Designing a minibinder against HrtA

The site on HrtA, a putative hemin import ATP-binding protein, poses a mixed chemical problem: aromatic and aliphatic side chains lie among charged ones, and a binder must accommodate both. Here, variants of an 84-residue helical minibinder are each compared with the incumbent, the best design so far. All structures and outcomes are computed, and none comes from an experiment.

Target sequence: MALVVKDIVKNFGEGLSETKVLKGINFEVEQGEFVILNGASGSGKTTLLTILGGLLSQTSGTVLYNDAPLFDKQHRPSDLRLEDIGFIFQSSHLVPYLKVIEQLTLVGQEAGMTKQQSSTRAIQLLKNIGLEDRLNVYPHQLSGGEKQRVAIMRAFMNNPKIILADEPTASLDADRATKVVEMIRQQIKEQQMIGIMITHDRRLFEYADRVIELEDGKITD

Starting binder: MKKKVLKLVLDFLRKYKKFSEEAMQDLLGEADKIIGGYNQEQRKEFLKKFIVEFVFYIGFFGVDYTEDDHNEIQRRVKDYVLNN

Here is the predicted structure of the unmutated complex.
Amino acid sequence: MALVVKDIVKNFGEGLSETKVLKGINFEVEQGEFVILNGASGSGKTTLLTILGGLLSQTSGTVLYNDAPLFDKQHRPSDLRLEDIGFIFQSSHLVPYLKVIEQLTLVGQEAGMTKQQSSTRAIQLLKNIGLEDRLNVYPHQLSGGEKQRVAIMRAFMNNPKIILADEPTASLDADRATKVVEMIRQQIKEQQMIGIMITHDRRLFEYADRVIELEDGKITD
Amino acid sequence: MKKKVLKLVLDFLRKYKKFSEEAMQDLLGEADKIIGGYNQEQRKEFLKKFIVEFVFYIGFFGVDYTEDDHNEIQRRVKDYVLNN
């Protein structure tokens, strides 16, 4: 079971102002594999992650999941995203008027969980990050690191098959960054997810199964 | 409803890289076109879908929104949708 990225090209603009951002990207990520995507600013990392998330169409090439196109008429991006893809961003983006537990249960219920199913799972995920006593507080009562851990558990709420993370630890100190990455890796291994994380923090590279280098729109080895 | 909410969120995030009162008024105006004939239950369902789509997509568009900007958007959309 694999995510296969084949000959992905992405250009922006038209005519003389056309910019080639991705120039023929090829790689694959196996089920249960955690991959770090590294590269300089402007190398195309976020563009690639956005394409893998179904939010941006490639100019050419294909993205396959289990030998079928990841996005087609039967797998529309919005449906696939809710059920099969989890996103983790640098900022937590918690909803200020929702309780901590509601950050997770809303996502579960919108994906079809009952209130009981979503509550039971959300409590379990929040317990895993030490917030079982803070279920009914609001985001302004959390530290920045606690907010980010809630957002990460929100991304895991629907048992996604694919986890995409864009600099998920950039706002965290080194000790918390390591703990967050270990937590993400553990979920990927236990649930046999496909995991891709953008980070430039070389201390985190040892937690990945592979590091893919991206430079000027191309994979360099 | 789901497709309309997704379009609303993506159009907004594509158009406005910085938060401003102009951006906020455009968002509320576009939301109003969707919810204009909705009862309160439909408005609550719209809001739930907006929340989920917005928090998932906001990080992809290179927007320059602070935490305070995001909080303001979420609060004002909620108030408008439920009370207008």

The binder meets HrtA mainly through helix 3, helix 4 and the loop between them.

Problem: What is the predicted binding outcome of V55A+F56W?

Solution: A large reduction. In binder helix 3, Val55 rests against target Arg154, whereas alanine only grazes that area. Trp56 keeps the phenylalanine's contact with target Arg81 and adds Phe87. Lost packing or added bulk could be responsible.

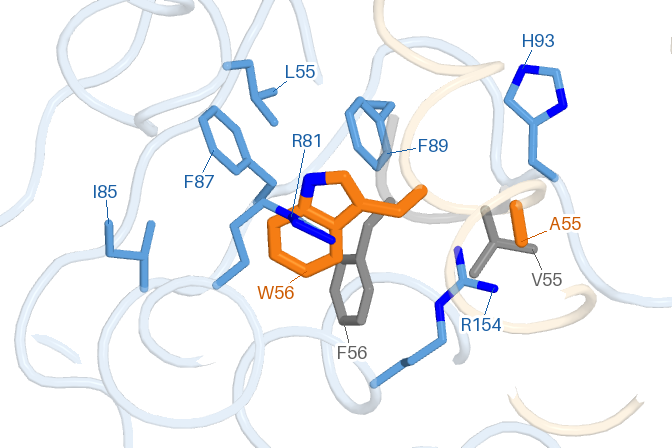
V55A+F56W near target Arg81, Phe87 and Arg154, with old side chains gray, new ones orange and target residues blue. Here and below, any dashes link polar atoms that lie close in one sampled model; only those that persist from model to model count as bonds in the text.

Problem: Would E67D+R75Y be expected to raise or lower binding?

Solution: Raise it, most likely, and this variant becomes the incumbent. In binder helix 4, the shorter Asp67 gives up a salt bridge to target Lys147. Tyr75 keeps the arginine's contact with target Pro96 and also reaches Tyr97. Ring packing may outweigh the lost charge pair, though neither mutation is tested alone.

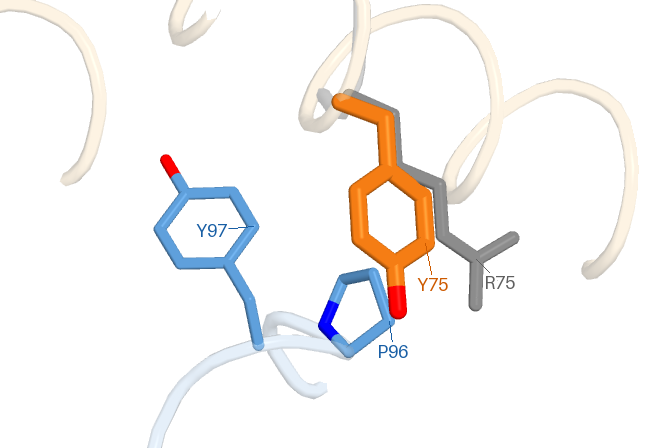
R75Y beside target Pro96 and Tyr97.

Problem: Does I58Q improve complementarity at the interface?

Solution: No, predicted binding worsens. Both side chains lie against target His93 from binder helix 3, so contacts alone do not explain the loss. A nonpolar group may suit the histidine ring better than an amide.

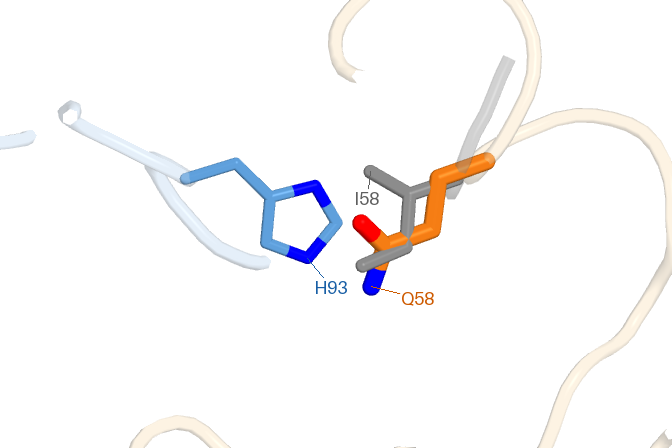
I58Q beside target His93.

Problem: Is G59L predicted to be beneficial, detrimental or neutral?

Solution: Strongly detrimental. Gly59 in the binder's loop only skims target Phe89 and His93, while leucine presses against both. More contact need not help: the loop may depend on glycine's small size or the backbone angles it allows.

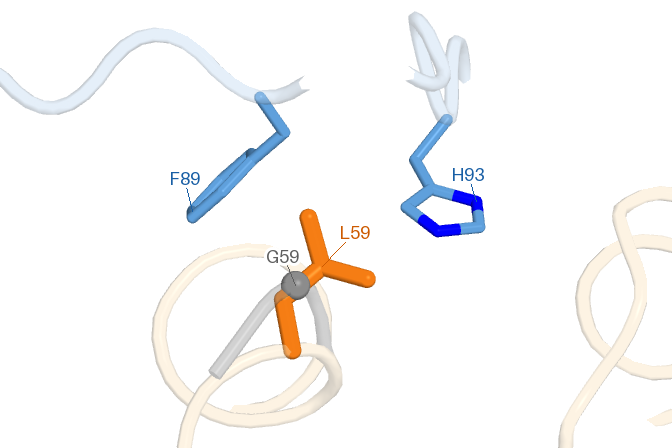
G59L with target Phe89 and His93.

Problem: Does Q74I+K78F strengthen the binder's hold?

Solution: No, modelled binding gets far weaker. In the incumbent's helix 4, Gln74 contacts target Val95 and Pro96, and Lys78 lies against target Tyr97. Hydrophobic replacements look plausible there, but the variant cannot be placed reliably on HrtA, so the cause is unclear.

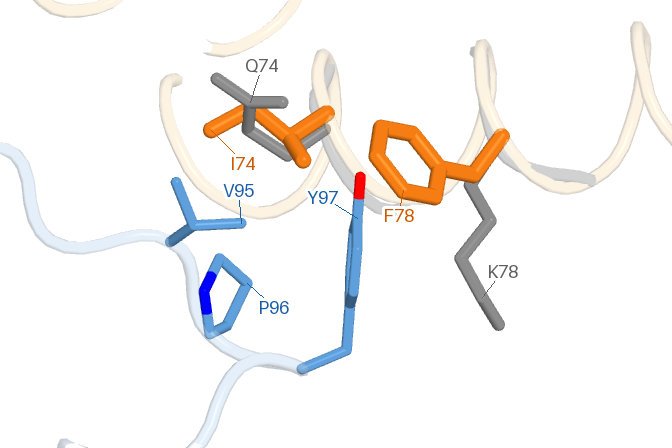
Q74I+K78F laid onto the incumbent's pose, with target Val95, Pro96 and Tyr97.

Problem: Does G59I leave the target bound more firmly than the incumbent does?

Solution: No, far less firmly in the prediction. Isoleucine turns the loop glycine's glancing contact with target Phe89 into real packing. Its resemblance to the leucine result suggests that this loop position tolerates bulk poorly.

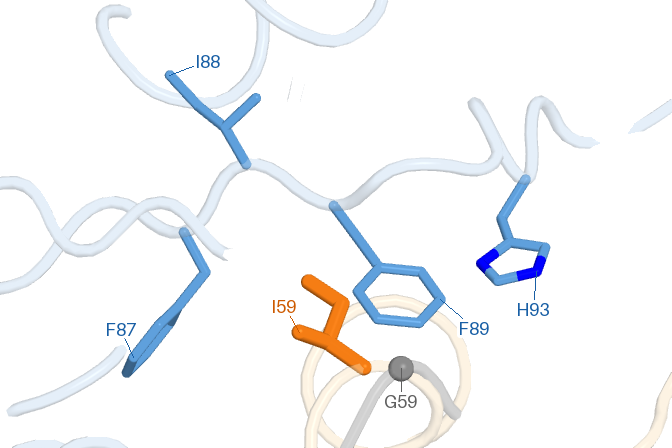
G59I among target Phe87, Ile88, Phe89 and His93.

Problem: What does K49N+E53N do to predicted binding?

Solution: It reduces it. In binder helix 3, Lys49 forms a salt bridge with target Glu110, which asparagine replaces with a hydrogen bond. Position 53 loses a faint contact with target Ser78, and binder Lys2 loses its bridge to target Asp79. Weaker charge pairing is a plausible cause.

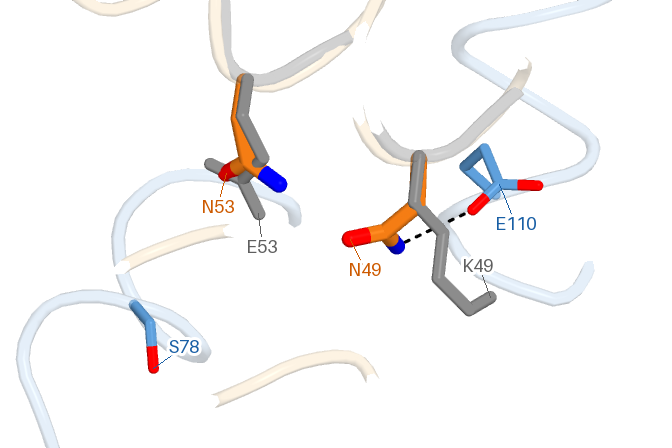
K49N+E53N with target Ser78 and Glu110.

Problem: Relative to the incumbent, should K49H+I58N raise or lower binding?

Solution: It is expected to lower it sharply. Binder His49 hydrogen-bonds to target Glu110 in place of the salt bridge. Binder Asn58 stays against target His93 and adds a hydrogen bond to it. That bond apparently cannot make up for removing a positive charge and a nonpolar side chain together.

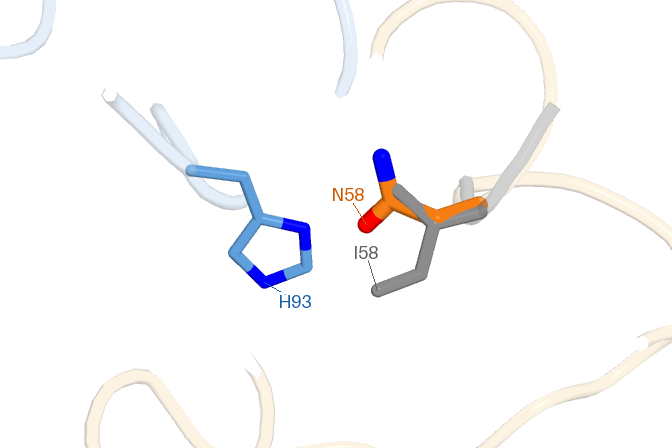
I58N beside target His93.

Problem: Does K49R+N71W make the interface more complementary?

Solution: No, computed binding worsens greatly. Binder Arg49 keeps the bridge to target Glu110 and adds one to Asp79. In helix 4, Asn71 touches target Pro96; tryptophan also reaches Pro139 and His140 and hydrogen-bonds to the target's Leu94 backbone. These gains do not explain the result, although fitting so large a ring may carry a cost.

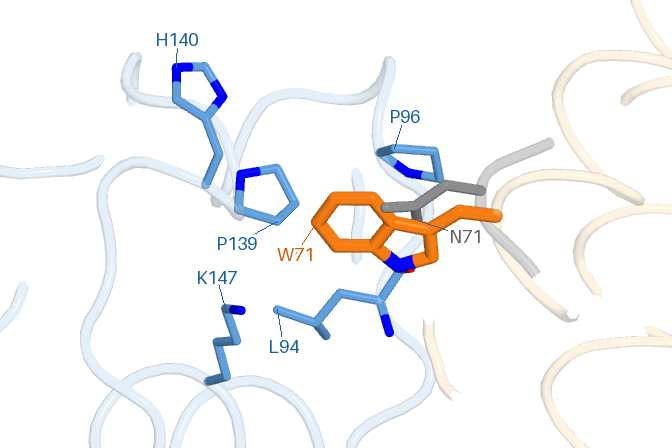
N71W among target Leu94, Pro96, Pro139 and His140.

Problem: Which label fits L47I+V52E: beneficial, detrimental or neutral?

Solution: Severely detrimental, by prediction. In the incumbent's helix 3, Leu47 brushes target Tyr97, and Val52 sits against target Leu106 and Glu110. The variant has no trustworthy placement. A carboxylate beside a leucine and another acid would probably be unfavorable, but the two mutations cannot be separated.

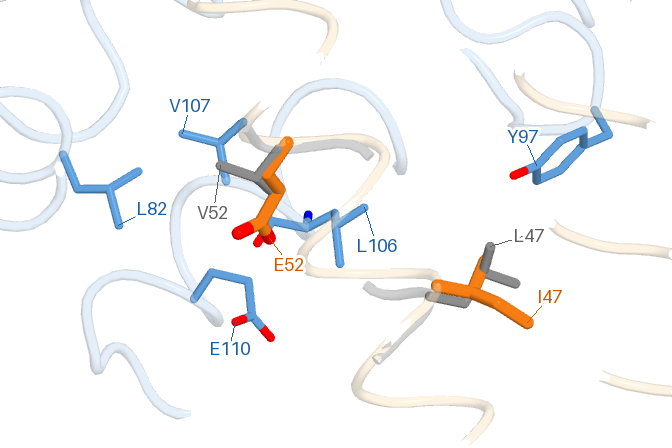
L47I+V52E laid onto the incumbent's pose, with target Tyr97, Leu106 and Glu110.

Problem: Does F50W strengthen the binder's grip on HrtA?

Solution: Yes, predicted binding strengthens, and the mutation is carried forward. Neither ring at this helix 3 position makes lasting contact with the target, so the contacts offer no explanation. Tryptophan may help by supporting the binder's own fold.

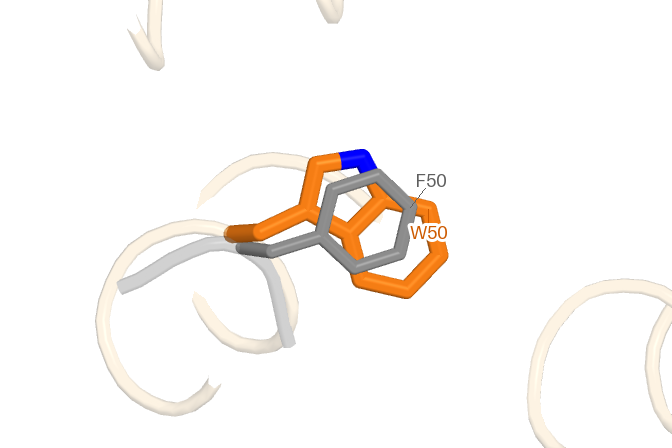
F50W, with no target residue close enough to be drawn.

Problem: Is the target held more firmly with L47F?

Solution: No, much less firmly in the model. Phenylalanine in binder helix 3 settles against target Tyr97, which leucine hardly reaches, and binder Gln74 gains a hydrogen bond to the same tyrosine. The added contacts leave the loss unexplained; the ring may disturb packing within the binder.

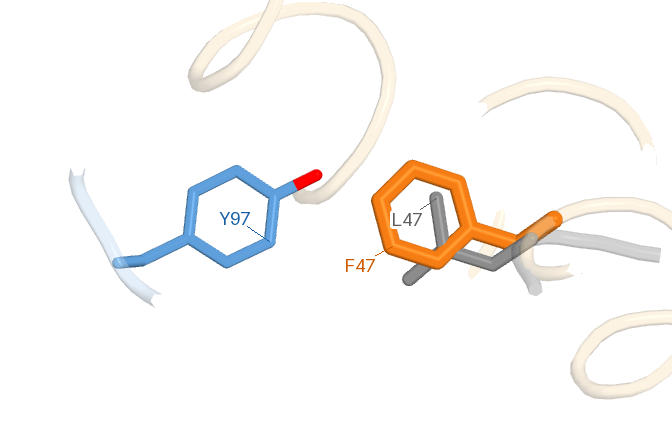
L47F beside target Tyr97.

Problem: What binding outcome is computed for F56R?

Solution: An improvement, giving a new incumbent. Phe56 in binder helix 3 lies against target Arg81 and Phe87. Arginine retains Phe87, exchanges Arg81 for Glu83 and hydrogen-bonds to the backbone of target Leu82 and Ile85. Its long stem probably preserves packing while its tip donates to carbonyls, which phenylalanine cannot do. Elsewhere, binder Lys2 shifts its salt bridge from target Asp79 to Glu83, and binder Leu10 and Val52 gain contacts with target Leu55 and Val107, respectively.

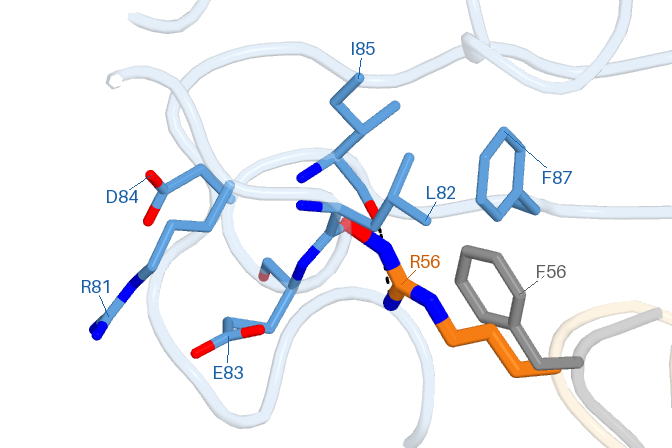
F56R among target Arg81, Leu82, Glu83, Ile85 and Phe87.

Problem: Would K49R alone be expected to raise or lower binding?

Solution: Neither; predicted binding is about the same, and lysine stays. Binder Arg49 preserves the salt bridge to target Glu110 and adds a hydrogen bond to its backbone, so either positive side chain seems adequate. This points toward N71W as the liability in the earlier pair, though the incumbent has since changed.

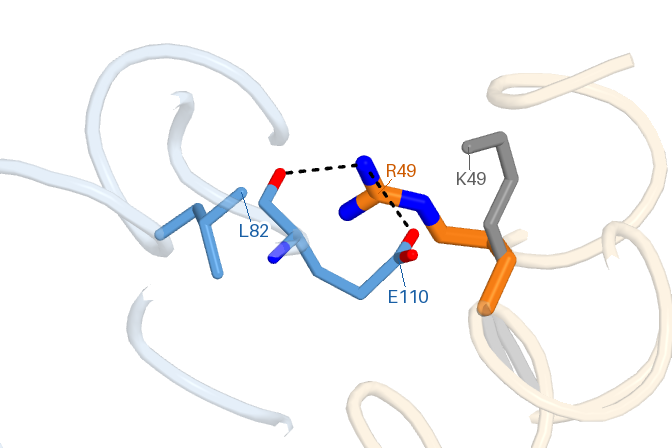
K49R with target Leu82 and Glu110.

Problem: Does Q74L improve the fit to the target?

Solution: No, modelled binding is essentially unchanged, and glutamine stays. Gln74 in binder helix 4 contacts target Val95 and Pro96, while leucine contacts Pro96 and Tyr97, with a backbone hydrogen bond to the latter. The exchange appears even, so lost polarity here is unlikely by itself to explain the Q74I+K78F result.

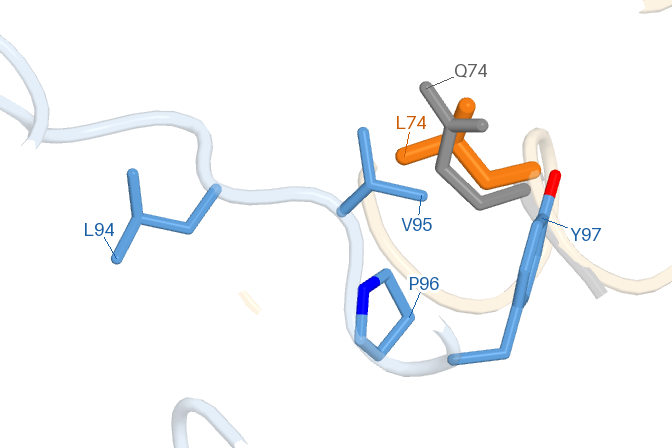
Q74L with target Val95, Pro96 and Tyr97.

The best design overall carries E67D+R75Y+F50W+F56R. It is predicted to bind far better than the start, and its interface is modelled with confidence.

Final binder: MKKKVLKLVLDFLRKYKKFSEEAMQDLLGEADKIIGGYNQEQRKEFLKKWIVEFVRYIGFFGVDYTDDDHNEIQYRVKDYVLNN

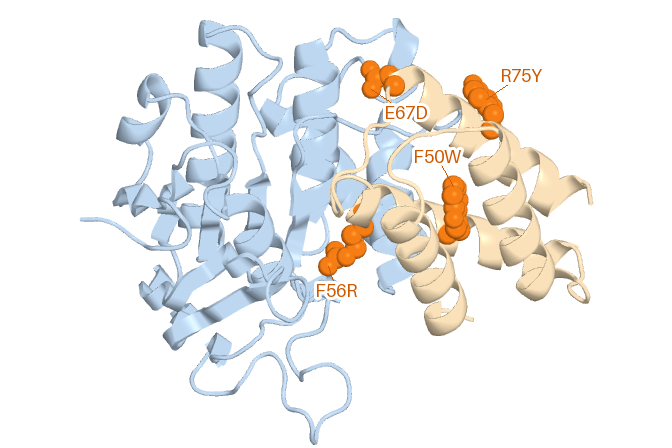
The final complex, with HrtA pale blue, the binder pale orange and side chains that differ from the start as orange spheres.

What does HrtA want from a binder? Along helix 3, the predictions favor nonpolar packing: Ile51 and Val52 against target Leu106, Val55 against target Arg154, and Ile58 against target His93. They also favor a positive charge at binder position 49 for target Glu110, arginine at 56 to reach the target backbone, and tryptophan at 50, whose effect seems indirect.

In the binder's loop, Phe60 covers target Leu55, Phe87 and Phe89, and Phe61 joins it on Leu55, although neither is varied. Helix 4 covers target Pro96 and Tyr97, with glutamine or leucine acceptable at binder position 74 and Tyr75 favored in combination with Asp67.

The predictions disfavor bulk at binder position 59, phenylalanine at 47 and polar amides at 58. Paired mutations also caution, less conclusively, against a neutral residue at 49, an acid at 52, tryptophan at 71, V55A+F56W and Q74I+K78F. Extra contacts alone are a poor guide, since several variants gain them and still lose predicted binding.